# Editing a minibinder against ribosomal protein uS10

The site on small ribosomal subunit protein uS10 posed a mixed chemical problem. Its strands offered backbone groups for hydrogen bonding, but their hydrophobic side chains lay among lysines and arginines, with prolines and aspartates in the nearby loops. A binder had to cover nonpolar surface without stripping water from charges it could not satisfy.

Target sequence: MNTKVEGKGEPEIQQQMNRIRVTLNSPDVKKLEKVCSDLIRAAKENAVQVNGPVRMPTKTLRITTRKTPCGEGSKTWDRFQMRIHKRIIDLKSTSEIVKKITAIGISPGVDIEFTIANS

Starting binder, 68 residues: GLEAIARMIEEEDEIDIDSLSDQERIDLLLWLLEKFGKDEEIRKRIEKLGEMMKPYYAAALRIWEARQ

Backbone model:
């Protein structure tokens, strides 16, 4: 029945496959979505198991100041915020293949980080 | 430092810049420039934030430009 009981601790694949988590951040949601799409497409073209993109909570950087420091009536506020969008893509692949896949989709407005995650 | 700001951003969903120290404001602006400053449209948004934080933005920008 099963004749391949040797080699425990290694998968039957020639190289060790790691679960690699790709974390993408950008203030530009359009660029972020495009990079995510390109990454997933490239992973599928290389027969890499891919999960995602997972939408993580958006980080908001906020500052509020008054335009007019004087006056007791209606007060006006000058407000600014910047949202930083975050996506997670999980891959089961070797690091070399992941670096190859992500090199195609690099954009200056999107920060990409890789971590090795245990399953 | 930049590592402390990165951790704060990871741990918090909203960051009220008005509650940050002087050094934290500089570090935040530098972090934004390091991560996204090469994109010209995003840099303009960082500059808009920086206008509300003028002395801190000037410091962060000077550091960032020296590293480019």

Every structure, gain and loss described here was estimated by computation, and none was measured. Each step applied edits chosen by a script to the best binder so far, called the parent.

Step 1. E14S+D39W replaced two acidic loop residues: Glu14 had formed a salt bridge with target Arg62, and Asp39 another with target Lys31 while resting on Pro108 and Gly109. Predicted affinity was lower, and the parent was kept. Ser14 hydrogen-bonded to target Arg62, and Trp39 covered target Pro108, Gly109 and Val110. The added surface probably did not repay the lost ion pairs.

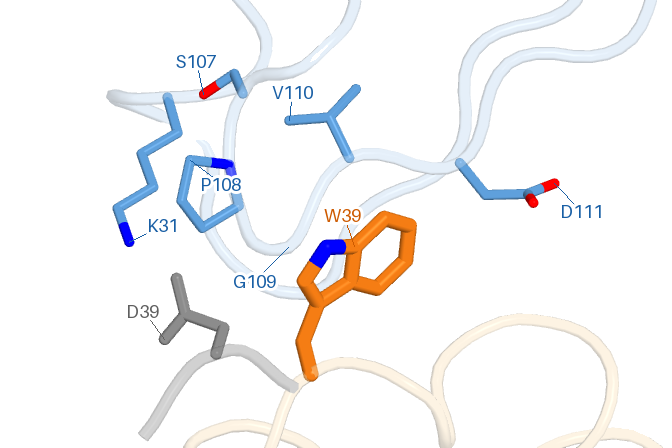
D39W near target Lys31, Pro108, Gly109 and Val110, with the old side chain gray, the new one orange and target residues blue. Only one of the repeated predictions is pictured each time, with dashes for its possible hydrogen bonds; only those that persist from model to model count as bonds in the text.

Step 2. D16V+F36Y changed loop residue Asp16, which had grazed target Arg62, and Phe36 in helix 2, which had lain against target Asn25, Ser26, Pro27, Ile84 and Asp111. The calculation strongly favored the pair, and this design became the parent. Tyr36 kept those contacts except Asn25, while Val16 only brushed target Thr64. Binder Asp13 lost its bonds to target Lys59 and Thr60, but binder Glu14 gained a hydrogen bond to target Thr64, and binder Ile9 met target Leu61. Valine suits an extended backbone and may have helped the loop settle farther along the target strand, though neither edit was tested alone.

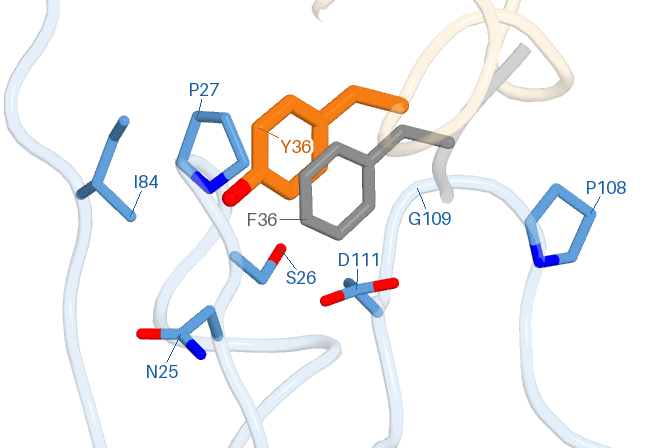
F36Y beside target Asn25, Ser26, Pro27, Ile84 and Asp111.

Step 3. I17V+D18E altered the same loop. Ile17 had touched target Ile63 and Thr65 and paired with the Thr64 backbone, while Asp18 had scarcely reached target Arg66 and Trp77. Predicted affinity was higher, and both edits were carried forward. Val17 kept the backbone bond and the target Thr65 contact, Glu18 lay against target Arg66 and Trp77, and binder Glu51 gained a backbone hydrogen bond to target Asp78. Glutamate's extra methylene plausibly supplied useful reach, although its share could not be separated from valine's.

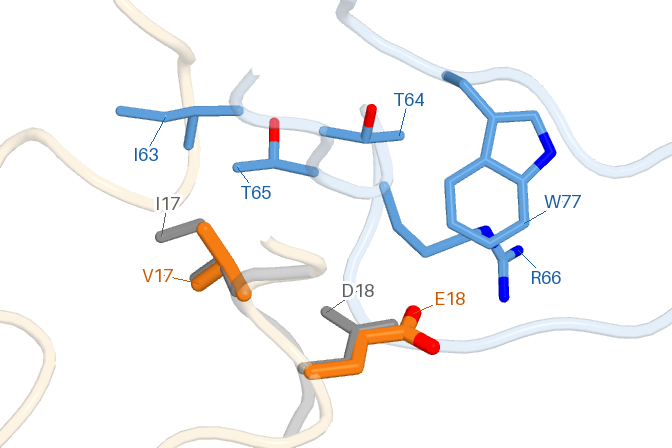
I17V+D18E with target Ile63, Thr64, Thr65, Arg66 and Trp77.

Step 4. D13Y+Y36H replaced loop residue Asp13, then only skimming target Lys59, Thr60 and Arg62, and Tyr36, seated on target Ser26, Pro27 and Ile84. The pair was predicted to be very harmful and was dropped. No reliable bound arrangement emerged, so contacts could not explain the loss. Histidine, being smaller and more polar, may have covered the proline and isoleucine poorly.

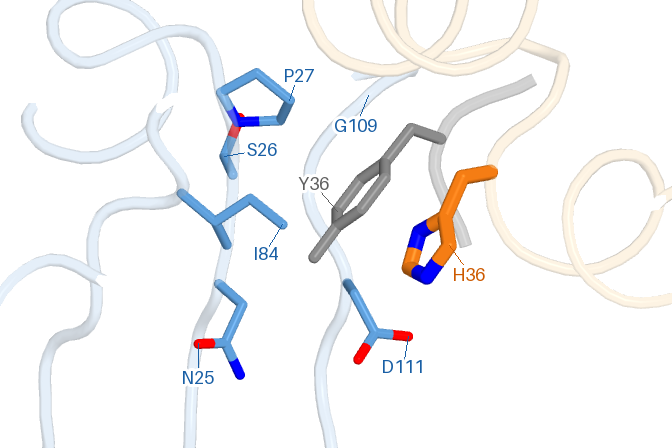
Y36H laid onto the parent's pose, near target Ser26, Pro27 and Ile84.

Step 5. E14R+I15Y changed the loop where Glu14 had touched target Arg62 and hydrogen-bonded to Thr64. Binder Ile15 had paired with both of those backbones and rested on target Ile63. Predicted affinity was much lower, and the parent stood. Neither new residue held a stable contact, and binder Val17 left target Thr65. A positive charge beside arginine, a bulky ring in isoleucine's place, or both probably disrupted the strand pairing.

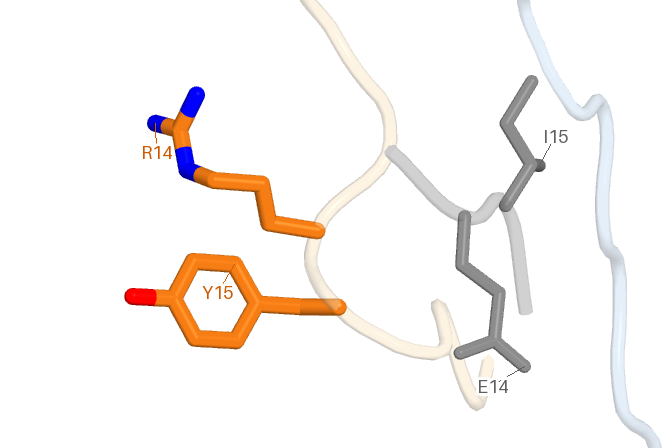
E14R+I15Y, with the parent laid onto the new pose and no target residue near enough to draw.

Step 6. V17E+D39M edited Val17, which had contacted target Thr64 and Thr65, and Asp39, which had paired with target Lys31 near Pro108 and the like-charged Asp28. The variant was strongly disfavored by the calculation and set aside. Glu17 preserved valine's contacts, while Met39 touched target Asp28 and Gly109. Relieving the repulsion apparently did not offset the lost salt bridge, the new charge on the pairing loop, or both.

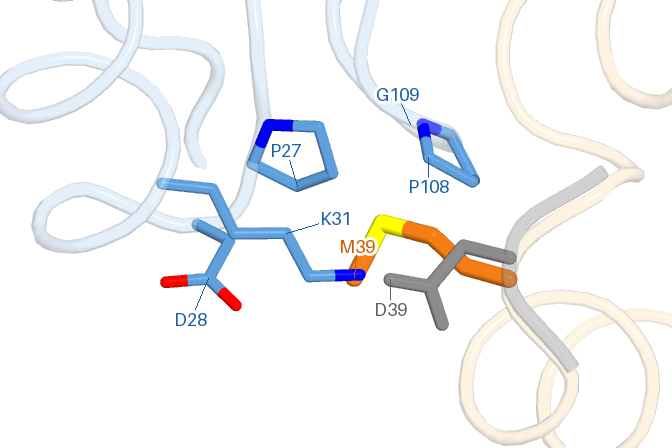
D39M among target Asp28, Lys31, Pro108 and Gly109.

Step 7. E18D+M52F shortened Glu18, which had lain on target Arg66 and Trp77, and replaced Met52 of helix 4, which had touched target Thr65. Predicted affinity fell, so neither edit was kept. Asp18 formed a salt bridge with target Arg66 and still touched Trp77, while Phe52 met target Arg66 and Pro69. These reasonable contacts did not readily explain the result, though leaving target Thr65 may have mattered.

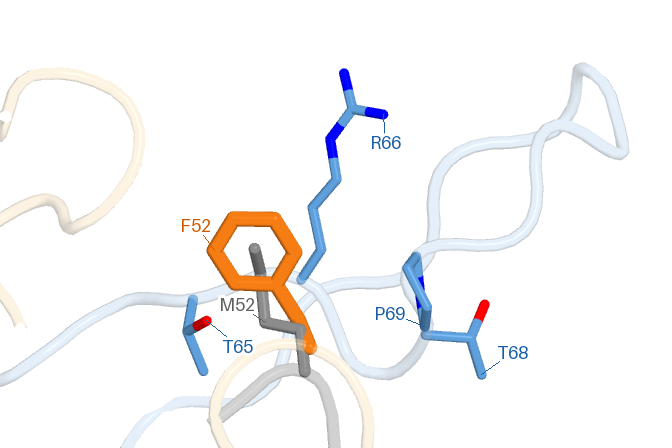
M52F near target Thr65, Arg66, Thr68 and Pro69.

Step 8. L49S+G50T replaced Leu49 in helix 3, which had covered target Ile63 and Phe80, and Gly50, in marginal contact with target Thr65 and Asp78. The calculation strongly disfavored the edits, and the parent remained. Ser49 reached only target Phe80, Thr50 found no lasting partner, and binder Met52 shifted from target Thr65 toward Pro69. Lost hydrophobic cover was a likely cost, and removing glycine may also have strained the turn between helices.

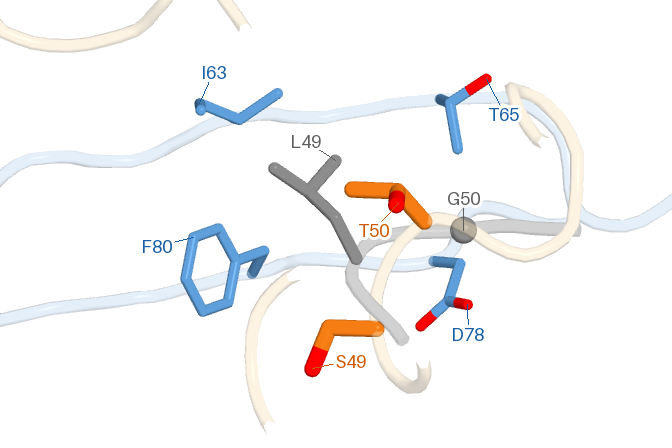
L49S+G50T with target Ile63, Thr65, Asp78 and Phe80.

Step 9. K35Y+M52L exchanged Lys35 in helix 2, a salt-bridge partner of target Asp111, and Met52, the neighbor of target Thr65. Predicted affinity was far lower, and the variant was discarded. Tyr35 still touched target Asp111 but could not balance its charge, while Leu52 contacted target Thr65 and Asp78. The missing ion pair was a plausible cause, though leucine's branched shape could have contributed.

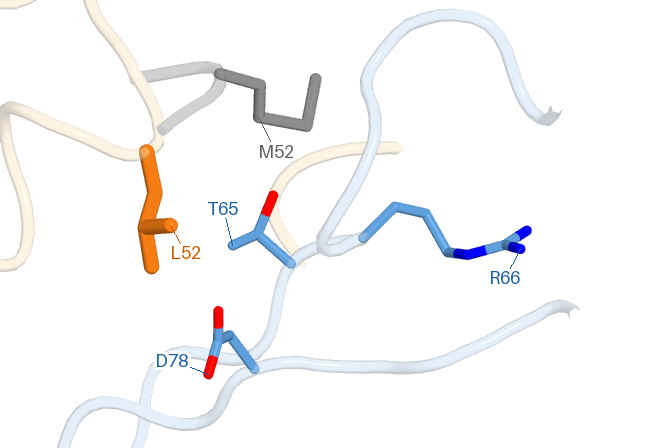
M52L beside target Thr65, Arg66 and Asp78.

Step 10. E12L+L49V changed loop residue Glu12, which had made a backbone hydrogen bond to target Lys59, and Leu49, which had spanned target Ile63 and Phe80. Together they were predicted to be very harmful and were not retained. The binder could not be placed with confidence, leaving no contacts to interpret. As with serine in step 8, a shorter side chain at binder position 49 may have lacked the necessary reach.

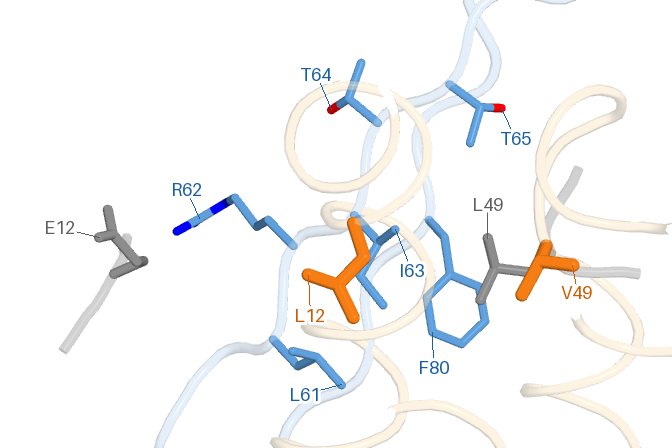
E12L+L49V laid onto the parent's pose, with target Leu61, Ile63 and Phe80.

Step 11. I9D+R45T replaced Ile9 in helix 1, which had touched target Leu61 and made a backbone hydrogen bond to Lys59. It also removed Arg45 in helix 3, which had bonded to the target Gln81 backbone and lain along Met82. The parent was kept, as predicted affinity dropped sharply. Asp9 only grazed target Lys59, and Thr45 touched target Phe80 and Met82 without the hydrogen bond. Aspartate probably suited the leucine surface poorly, and threonine seemed too short to replace arginine.

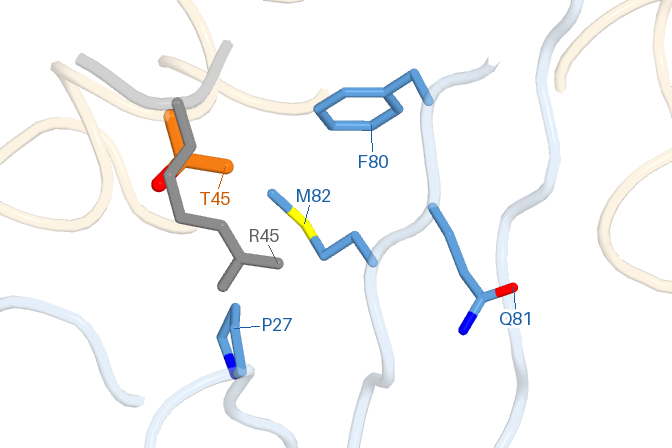
R45T near target Pro27, Phe80, Gln81 and Met82.

Step 12. E18M+L28A edited Glu18, set against target Arg66 and Trp77, and Leu28 in helix 2, set against target Ile63. The calculation strongly disfavored this design, and it went no further. Met18 merely skimmed target Thr64 and Thr65, and Ala28 hardly reached target Ile63. Binder Ile15 and Val17 lost their backbone bonds to target Thr64, and Ile15 paired with target Thr60, as in the starting design. These side chains may therefore have helped hold the loop in register.

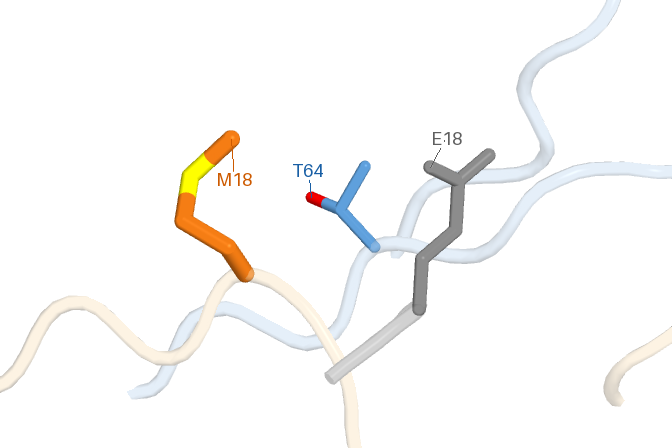
E18M near target Thr64, with the parent laid onto the new pose.

Step 13. I42H+M52D put polar residues where Ile42 of helix 3 had touched target Pro27 and Met52 had touched target Thr65. The edits were predicted to be very harmful and were dropped. His42 stayed on the proline, while Asp52 hydrogen-bonded to target Thr65 but sat close to Asp78. Repulsion between the carboxylates, or the cost of partly burying histidine, probably outweighed the new bond.

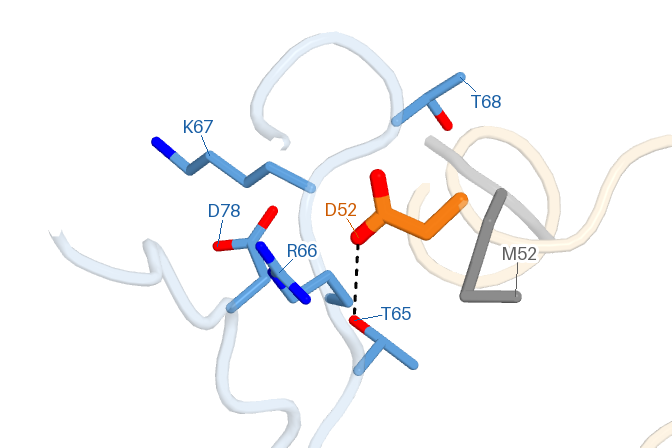
M52D with target Thr65, Arg66, Lys67 and Asp78.

Step 14. E18D+Y36F restored two starting residues, removing Glu18 from target Arg66 and Trp77, and Tyr36 from target Ser26, Pro27 and Ile84. Predicted affinity was lower, and the parent was unchanged. Asp18 made only glancing contact with target Thr65 and Arg66, whereas Phe36 kept tyrosine's partners and added target Asn25 and Asp111. Both this step and step 7 were consistent with a preference for glutamate's length, but neither isolated it.

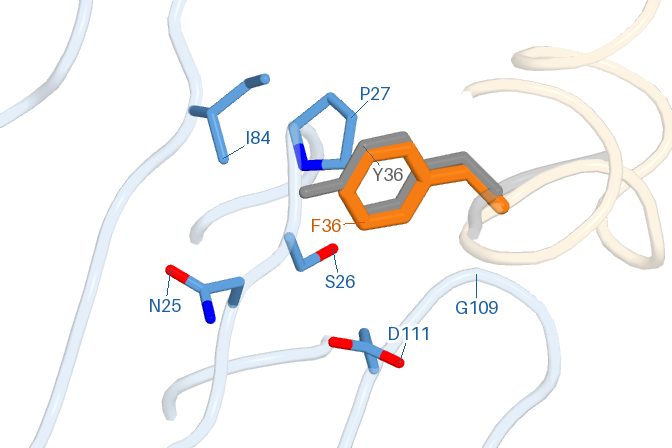
Y36F beside target Asn25, Ser26, Pro27, Ile84 and Asp111.

Step 15. I15T+Y36E replaced Ile15, which had lain along target Arg62, Ile63 and Thr64, and Tyr36, which had covered target Ser26, Pro27 and Ile84. Strongly disfavored by the calculation, the variant was set aside. It gave no dependable pose to inspect. Both edits removed nonpolar surface, and glutamate might also have been repelled by target Asp111.

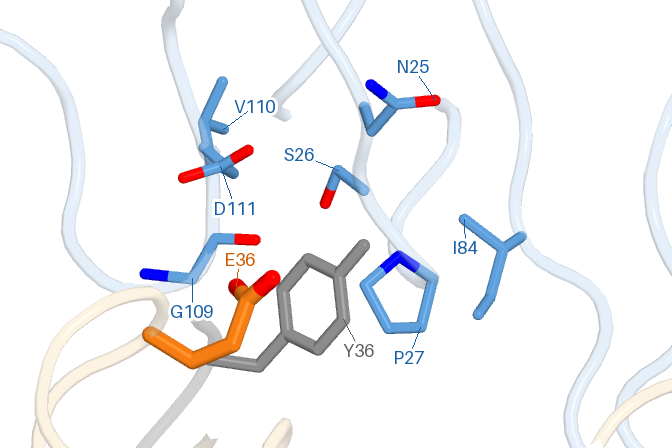
Y36E laid onto the parent's pose, near target Pro27, Ile84 and Asp111.

Step 16. D39Q+I42R neutralized Asp39, the partner of target Lys31, and placed a charge where Ile42 had rested on target Pro27. Predicted affinity was much lower, and the parent was retained. The bound geometry was too uncertain to show why. Loss of the salt bridge would fit steps 1 and 6, and a polar group against the proline would fit step 13.

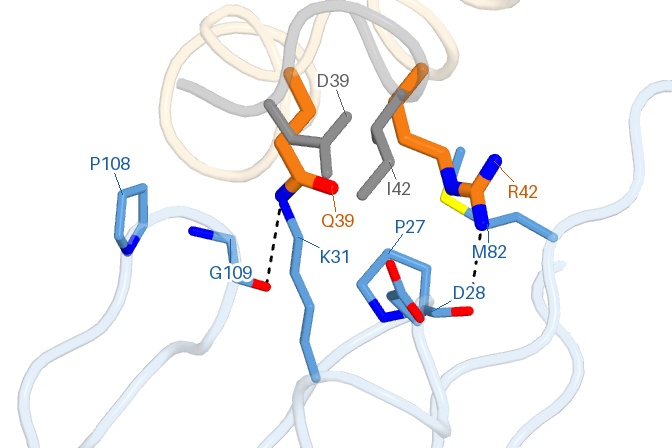
D39Q+I42R with target Pro27, Asp28, Lys31 and Pro108.

The best design overall came from step 3 and carried D16V+I17V+D18E+F36Y. Its predicted affinity was much higher than that of the start, and its interface was modelled with confidence.

Final binder: GLEAIARMIEEEDEIVVESLSDQERIDLLLWLLEKYGKDEEIRKRIEKLGEMMKPYYAAALRIWEARQ

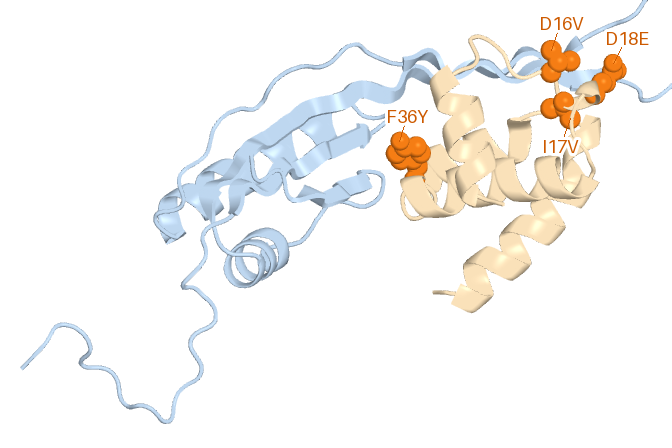
The final complex, with the target pale blue, the binder pale orange and the side chains that differ from the start as orange spheres.

The predictions favored a binder loop paired like an extra strand with target Arg62 through Thr64. Binder Ile15 and Val17 supplied backbone bonds and branched nonpolar side chains, flanked by Glu14 against target Arg62 and Glu18 against target Arg66 and Trp77. On the helices, they favored hydrophobic cover: binder Ile9 and Leu32 on target Leu61, binder Leu28 and Leu49 on the patch formed by target Ile63 and Phe80, binder Met52 on target Thr65, and binder Ile42 and the aromatic Tyr36 on target Pro27. Polar links completed the site, from binder Lys35 to target Asp111, binder Asp39 to target Lys31, and binder Arg45 to the target Gln81 backbone.

Because edits came in pairs, each positional preference remained an inference. Taken together, the predictions argued against shrinking the hydrophobic contacts or making them polar, trading salt bridges for bulk, adding a charge beside a like one, and disturbing the loop's backbone pairing with target Thr64.